# Substitutions in a nanobody against a Thermoprotei CRM domain protein

The nanobody covered a largely helical surface of a CRM domain-containing protein from Thermoprotei, where aromatic, aliphatic and acidic side chains lay beside short loops. All structures and outcomes below came from computational prediction, and real binding may differ.

Target sequence: MSSSVFQRKDIPVVNIGKKGLDEAVLEEIKNVLKARGIVKVKLLKNFREAYGLSPEEAAVVLSQRLSAEIVGVRGFVIVLKKTIRGH

Starting nanobody: EVQLVESGGGLVQAGGSLRLSCAASGFTKRILLMTWYRQAPGKEREWVAAISEEGVTDYADSVKGRFTISRDNSKNTVYLQMNSLKPEDTAVYYCNVVELLTPRRARRYWGQGTQVTVSS

Structure prediction before any mutation:
């Protein structure tokens, strides 16, 4: 929602690198969302080169795959949060 | 053979509306994402809106509230409804599809573009 979310240090970080969007990576992020409600996803160089997605595009893909709401995108960091509506 | 066929561009007065279409065919693997980009003269190509295979959307700040991306899965077609058009929206609009080749690699395809011109 606001740019200040990117400065918060209490939000867990998960990197996406050479494994891409495989099930193990998605499961890791999903578990963080379940446990903590919010996650910073950092798109590493290897992922960016292999997928060719912009950070904005990657946010949309992750939002779908994780059933999570996009809080914001800054640089190569995406903030996602658990969907409040339960769906 | 992969094809992206764009249509719906044209000349419109400020405040008007246009609907762009992009029909996608020939993909043999899962389509991750369908996206609209635009490029104005002398500027870099910029992301406008994206829609995932299950309908999750997001928009560039400059078009939020005015543009709506949607898709028709039965026709494998993506649309961009553009309302309240401004001269600043003048650009060539490109359809883009991202195909997931493996869990670790994707491939991007571009349409040829359709011109949108908004006169004041």
């Amino acid at each position: 929602m606001s740019s200040s979310v990117f400065q918060r240090k209490d939000i867990p970080v998960v990197n996406i690198g050479k494994k891409g969007l495989d099930e193990a990576v998605l499961e890791e992020i999903k578990n963080v969302l379940k446990a903590r409600g919010i996650v910073k996803v950092k798109l590493l160089k290897n992922f960016r080169e292999a997928y060719g997605l912009s950070p904005e595009e990657a946010a949309v893909v992750l939002s779908q795959r994780l059933s999570a709401e996009i809080v914001g995108v800054r640089g190569f960091v995406i903030v996602l949060k658990k969907t409040i509506r339960g769906h | 053979e992969v094809q992206l066929v764009e249509s719906g561009g044209g000349l419109v007065q400020a405040g008007g509306s246009l609907r762009l279409s992009c029909a996608a065919s020939g993909f043999t693997k899962r389509i991750l994402l369908m996206t609209w980009y635009r490029q104005a003269p002398g500027k870099e190509r910029e992301w406008v809106a994206a829609i995932s295979e299950e309908g999750v959307t997001d928009y560039a700040d400059s078009v939020k509230g005015r543009f709506t991306i949607s898709r028709d899965n039965s026709k494998n077609t993506v649309y961009l409804q553009m309302n309240s058009l401004k001269p600043e929206d003048t650009a060539v609009y490109y359809c883009n599809v991202v195909e997931l080749l493996t869990p670790r690699r994707a491939r991007r395809y571009w349409g040829q573009g359709t011109q949108v011109t908004v006169s004041s």

Numbering was sequential along each chain rather than by an antibody scheme. Each step made one nanobody substitution in the best design so far, called the incumbent.

## Ser52Ala

Ser52 in CDR2 hydrogen-bonded to and packed against target Gln64. With alanine, predicted affinity was essentially unchanged, and the starting design remained the incumbent. Ala52 kept the packing, while a backbone hydrogen bond to Gln64 shifted from nanobody Glu53 to Gly55, suggesting that the hydroxyl was dispensable.

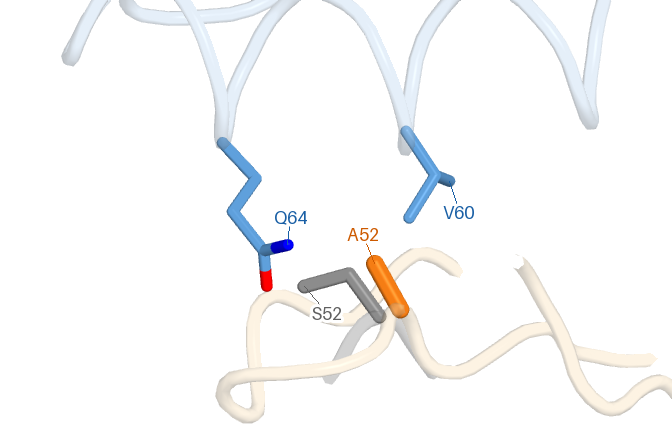
Ser52Ala near target Val60 and Gln64, with the old side chain gray, the new one orange and target residues blue. Each close-up shows one of several predicted models, with close polar atoms joined by dashes; the discussion ignores those that don't recur across predictions.

## Glu54Gln

Glu54 in CDR2 lay against target Gln64 and hydrogen-bonded to it through the backbone. The amide caused a large decrease in predicted affinity. No reliable pose emerged, and the earlier contacts did not explain why losing the charge mattered so much.

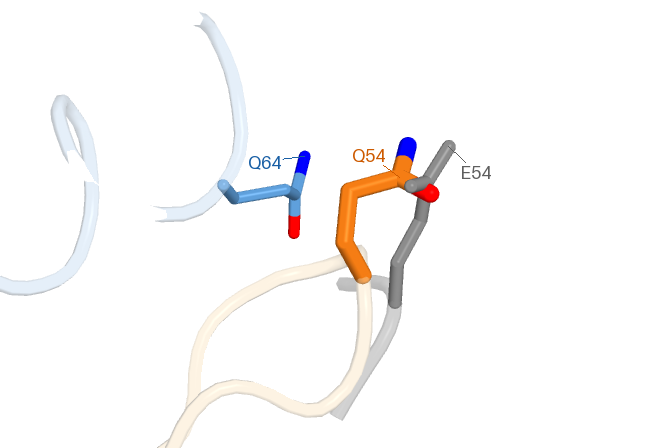
Glu54Gln overlaid on the earlier pose, beside target Gln64.

## Leu100Met

Leu100 in CDR3 rested on target Tyr51. Methionine made no appreciable difference to predicted affinity and was not retained. It only grazed target Tyr51 and Arg65, so tight packing here seemed unnecessary.

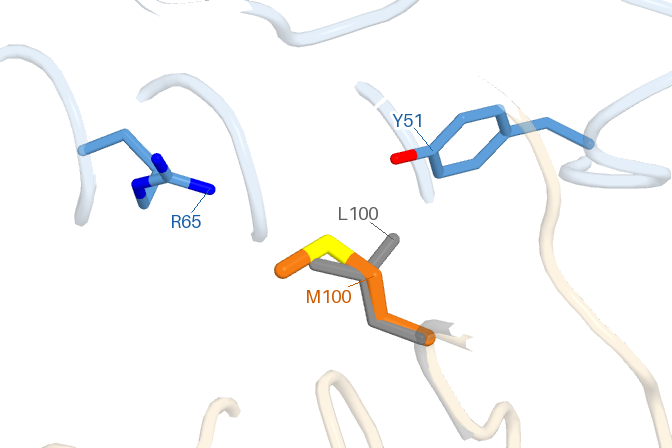
Leu100Met with target Tyr51 and Arg65.

## Leu33Tyr

Leu33 in CDR1 packed against Glu57, Val60 and Val61 on a target helix. Predicted affinity decreased sharply with tyrosine. The complex could not be modelled with confidence, plausibly because the ring exceeded the space that leucine filled.

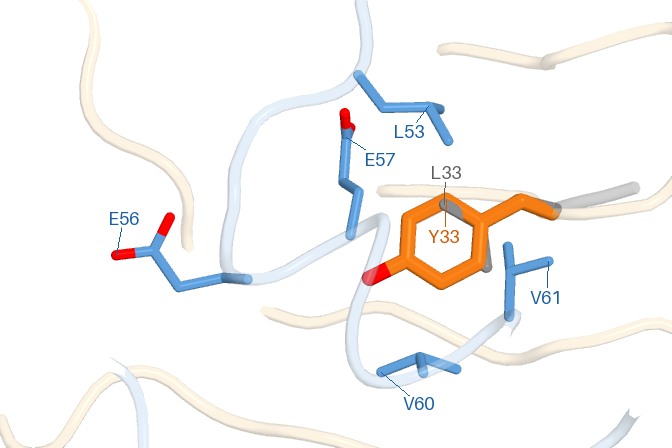
Leu33Tyr overlaid on the earlier pose, near target Glu57, Val60 and Val61.

## Ala50Leu

The nanobody's Ala50, in CDR2, made only marginal contact with target Val60. Leucine decreased predicted affinity. It reached target Glu56, Glu57 and Val60, but framework Tyr37 stopped packing on Glu57. The added nonpolar bulk may have crowded this acidic patch.

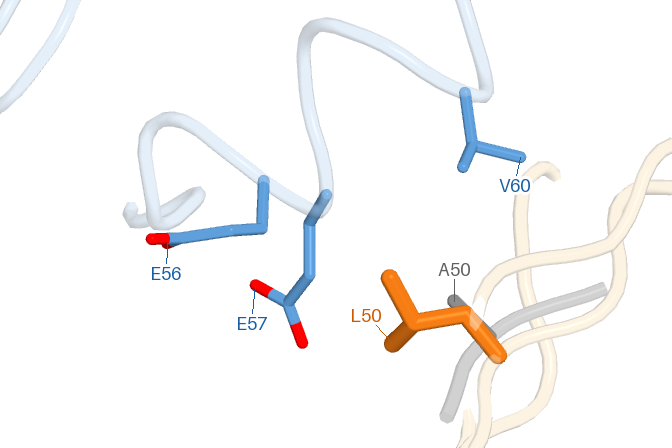
Ala50Leu with target Glu56, Glu57 and Val60.

## Leu32Phe

Leu32 in CDR1 leaned on target Tyr51. A decrease in predicted affinity followed its replacement by phenylalanine. The ring settled on target Val61 instead, and nanobody Ala106 lost its backbone hydrogen bond to target Ala50, suggesting that CDR3 had been disturbed.

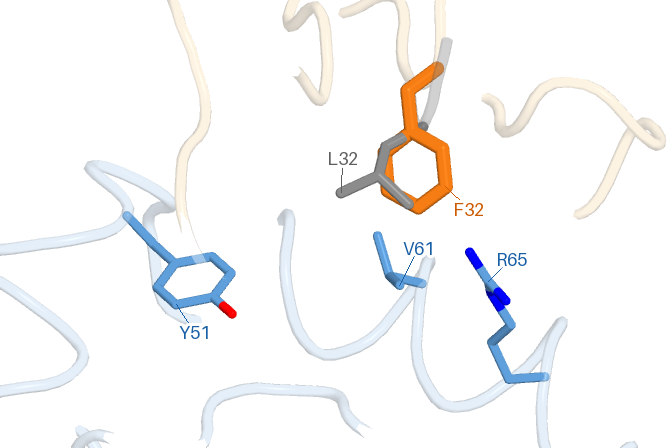
Leu32Phe with target Tyr51, Val61 and Arg65.

## Leu32Ile

Isoleucine was next placed at position 32, where leucine contacted target Tyr51. Predicted affinity stayed about level, and the incumbent stood. Ile32 merely brushed target Val61, implying that leucine's contact with Tyr51 contributed little.

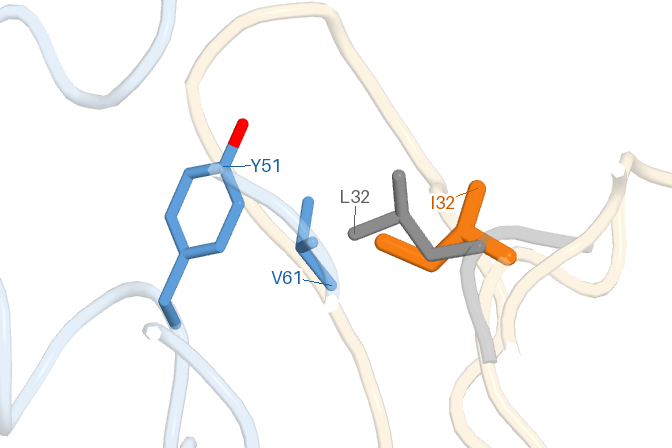
Leu32Ile with target Tyr51 and Val61.

## Arg105Gly

Arg105 in CDR3 lightly touched target Ala50 and Tyr51. Glycine increased predicted affinity, and this variant became the incumbent. The Gly105 backbone hydrogen-bonded to Tyr51, while nanobody Pro103 lost its bond to that residue and nanobody Leu32 and Leu100 stopped packing on it. Glycine's flexibility probably let the loop sit more favorably around the tyrosine.

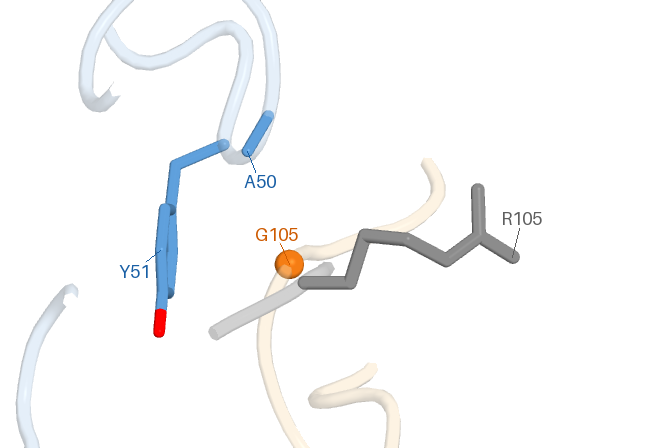
Arg105Gly with target Ala50 and Tyr51.

## Asp58Trp

Asp58 in CDR2 was by then only loosely in contact with target Val60 and Ile70. Tryptophan left predicted affinity much as it was and was not adopted. It packed on target Glu56, Val60 and Ile70, and nanobody Thr35 gained a hydrogen bond to target Glu57. The contacts did not explain the lack of benefit.

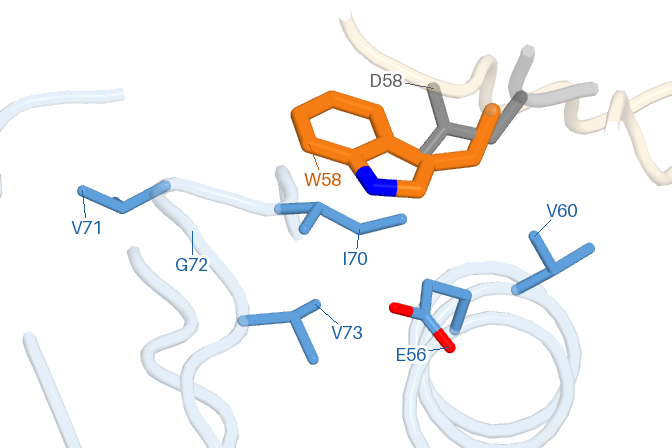
Asp58Trp with target Glu56, Val60 and Ile70.

## Thr35His

Thr35 in CDR1 sat against target Glu57. With histidine came a steep decrease in predicted affinity. No dependable pose was found. Although histidine can hydrogen-bond to a carboxylate, its ring was probably too large here.

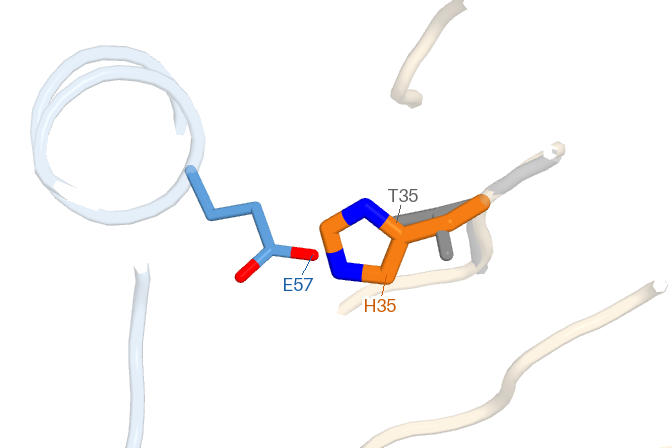
Thr35His overlaid on the earlier pose, beside target Glu57.

## Ala50Ser

Serine replaced the nanobody's Ala50, which still only skimmed target Val60. Predicted affinity increased, and the substitution joined Gly105 in the incumbent. Ser50 packed on Val60, and nanobody Thr35 switched from packing on target Glu57 to hydrogen-bonding with it. A small polar side chain apparently suited these acidic surroundings better than alanine or leucine.

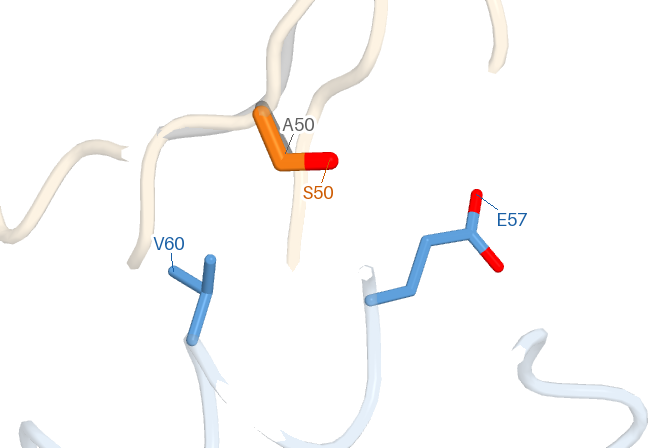
Ala50Ser with target Glu57 and Val60.

## Ser52Glu

Ser52, still packed on and hydrogen-bonded to target Gln64, was changed to glutamate. The result was a large decrease in predicted affinity. The pose became uncertain, perhaps because a longer, charged side chain could not fit against the helix.

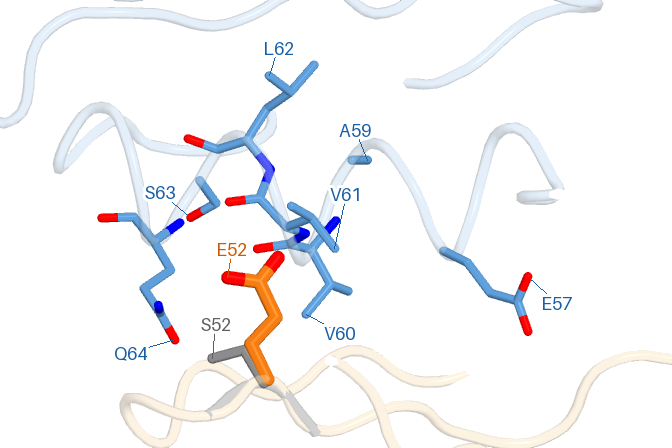
Ser52Glu overlaid on the earlier pose, near target Glu57, Val60 and Gln64.

## Leu32His

In the current incumbent, Leu32 rested on target Val61. Histidine brought an increase in predicted affinity and was carried forward. His32 made no persistent target contact, but nanobody Leu100 regained its packing on target Tyr51, and nanobody Arg30 no longer lay near the like-charged target Arg65. Nanobody Ala106 lost its backbone bond to target Ala50. The benefit seemed indirect, possibly from a polar ring that, unlike phenylalanine, stayed off the target and let the loops resettle.

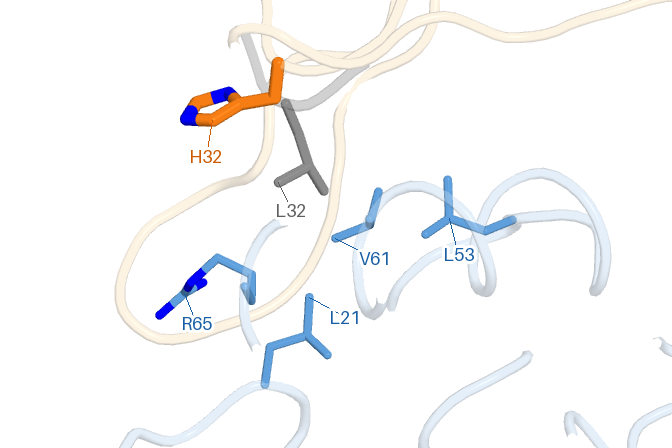
Leu32His with target Leu21, Leu53, Val61 and Arg65.

## Val98Met

Val98 in CDR3 packed against target Leu53. Methionine decreased predicted affinity substantially. It still contacted Leu53, and nanobody Pro103 regained a backbone hydrogen bond to target Tyr51, so the contacts did not account for the loss. Compact, branched valine may have supported the loop better.

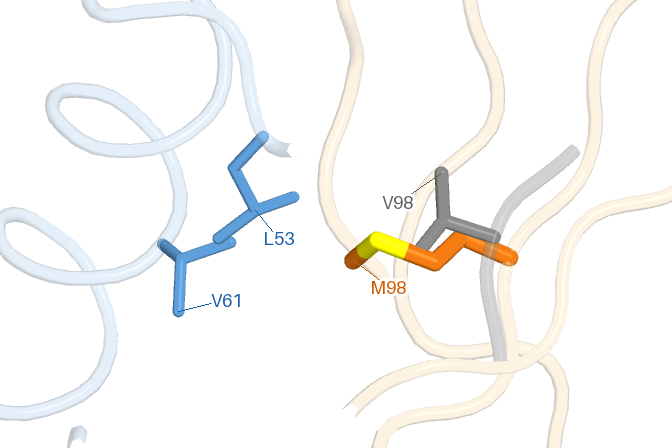
Val98Met with target Leu53 and Val61.

## Ser52Tyr

Tyrosine was introduced at Ser52, which bonded to and lay against target Gln64. Predicted affinity decreased steeply. No trustworthy pose was obtained. Together with the alanine and glutamate results, this suggested room for only a small residue.

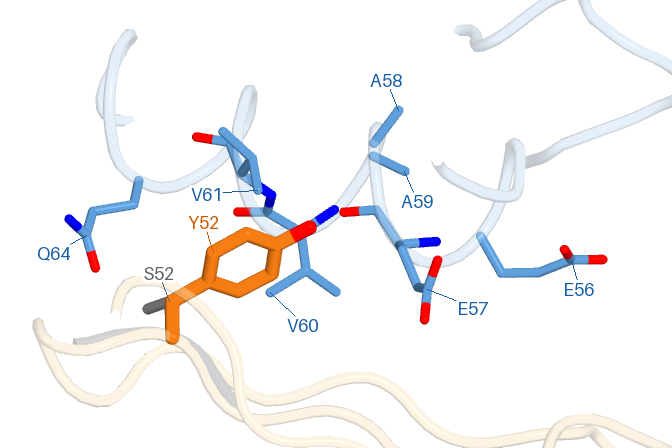
Ser52Tyr overlaid on the earlier pose, near target Val60, Val61 and Gln64.

## Gly105Tyr

Gly105 hydrogen-bonded to target Tyr51 through its backbone. On substitution with tyrosine, predicted affinity decreased. Tyr105 scarcely reached Tyr51, and nanobody Arg104 lost its packing there. Nanobody Thr102 gained a backbone bond to Tyr51, and nanobody Leu100 gained packing on target Leu53 and Val61, evidently without compensating. Like arginine, tyrosine may have hindered the conformation that glycine allowed.

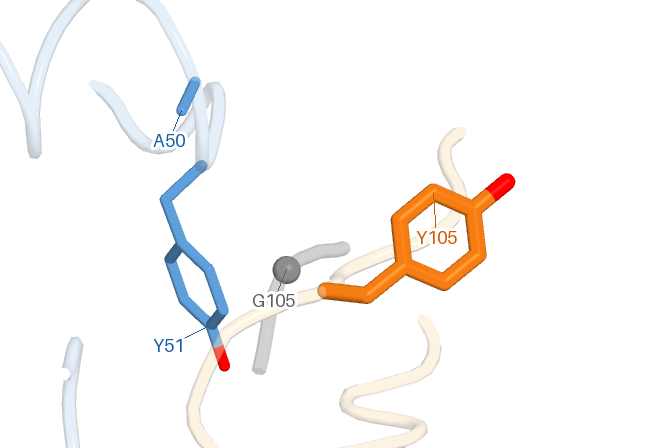
Gly105Tyr with target Ala50 and Tyr51.

## Pro103Tyr

Pro103 in CDR3 had only a glancing contact with target Tyr51. Tyrosine produced a large decrease in predicted affinity. It brushed target Lys19, Asp22 and Tyr51, while both the Arg104 packing and the Gly105 hydrogen bond from the nanobody to Tyr51 disappeared. Proline's rigidity had probably held those neighbors in place.

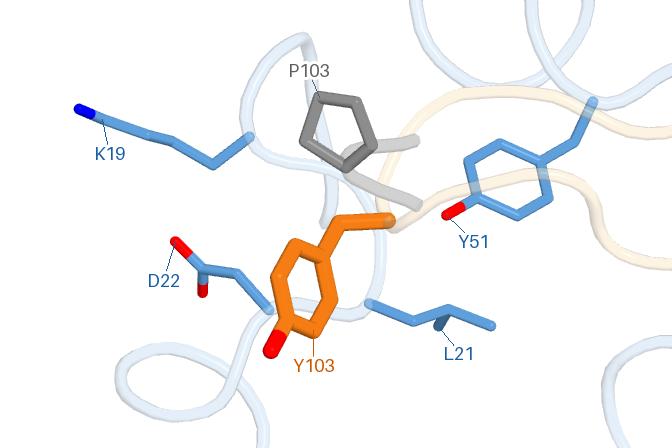
Pro103Tyr with target Lys19, Leu21, Asp22 and Tyr51.

## Leu33Val

Leu33, spanning target Glu57, Val60 and Val61, was shortened to valine. This decreased predicted affinity. Val33 no longer reached Val61. On the nanobody, Ser52 and Leu100 gained packing, but Tyr37 stopped packing on target Glu57, and Arg104 and Gly105 lost their hydrogen bonds to target Lys18 and Tyr51, respectively. With tyrosine apparently too large and valine too short, leucine seemed well matched to the site.

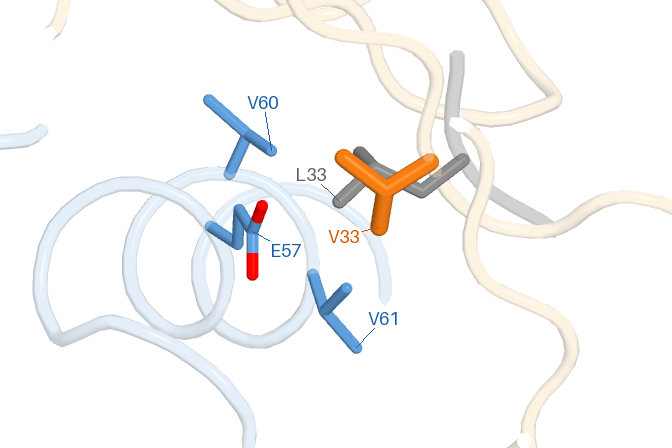
Leu33Val with target Glu57, Val60 and Val61.

## The final design and the target's preferences

The best design combined Arg105Gly, Ala50Ser and Leu32His. Its predicted affinity was far higher than that of the starting nanobody, and its interface was modelled with confidence.

Final nanobody: EVQLVESGGGLVQAGGSLRLSCAASGFTKRIHLMTWYRQAPGKEREWVASISEEGVTDYADSVKGRFTISRDNSKNTVYLQMNSLKPEDTAVYYCNVVELLTPRGARRYWGQGTQVTVSS

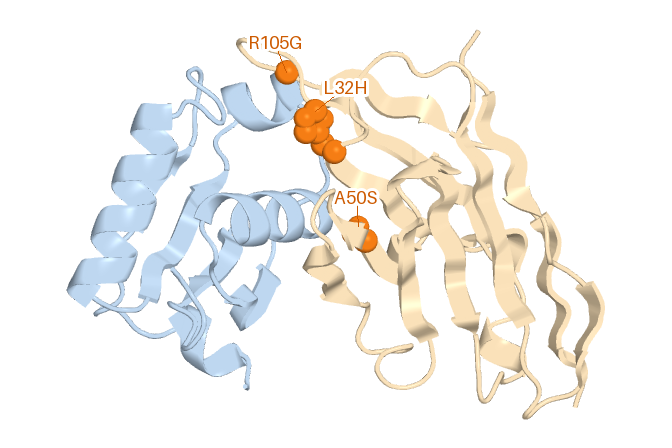
The final complex, with the target pale blue, the nanobody pale orange and the substituted side chains as orange spheres.

The predictions favored a close fit along the target helix bearing Glu57, Val60, Val61 and Gln64. This called for a medium aliphatic residue at nanobody position 33, a small polar one at 50, and small side chains at 35 and 52. Target Glu57 took a hydrogen bond from nanobody Tyr37 and a salt bridge from Arg108, neither of which was varied. Target Gln64 bonded to nanobody Ser52 and the backbone of Glu53 and Glu54, with glutamate strongly preferred over glutamine at 54.

Around target Tyr51 and Leu53, the predictions favored a CDR3 with compact Val98, rigid Pro103 and flexible Gly105, which appeared to position Arg104 against target Tyr51 and the Lys18 backbone. Nanobody position 32 did best with a histidine that made no lasting contact, while 58 and 100 tolerated the substitutions tried. The main things to avoid were added bulk at 33, 35, 50, 52 and 98, shortening Leu33, phenylalanine at 32, and replacing Pro103 or Gly105 with a large side chain.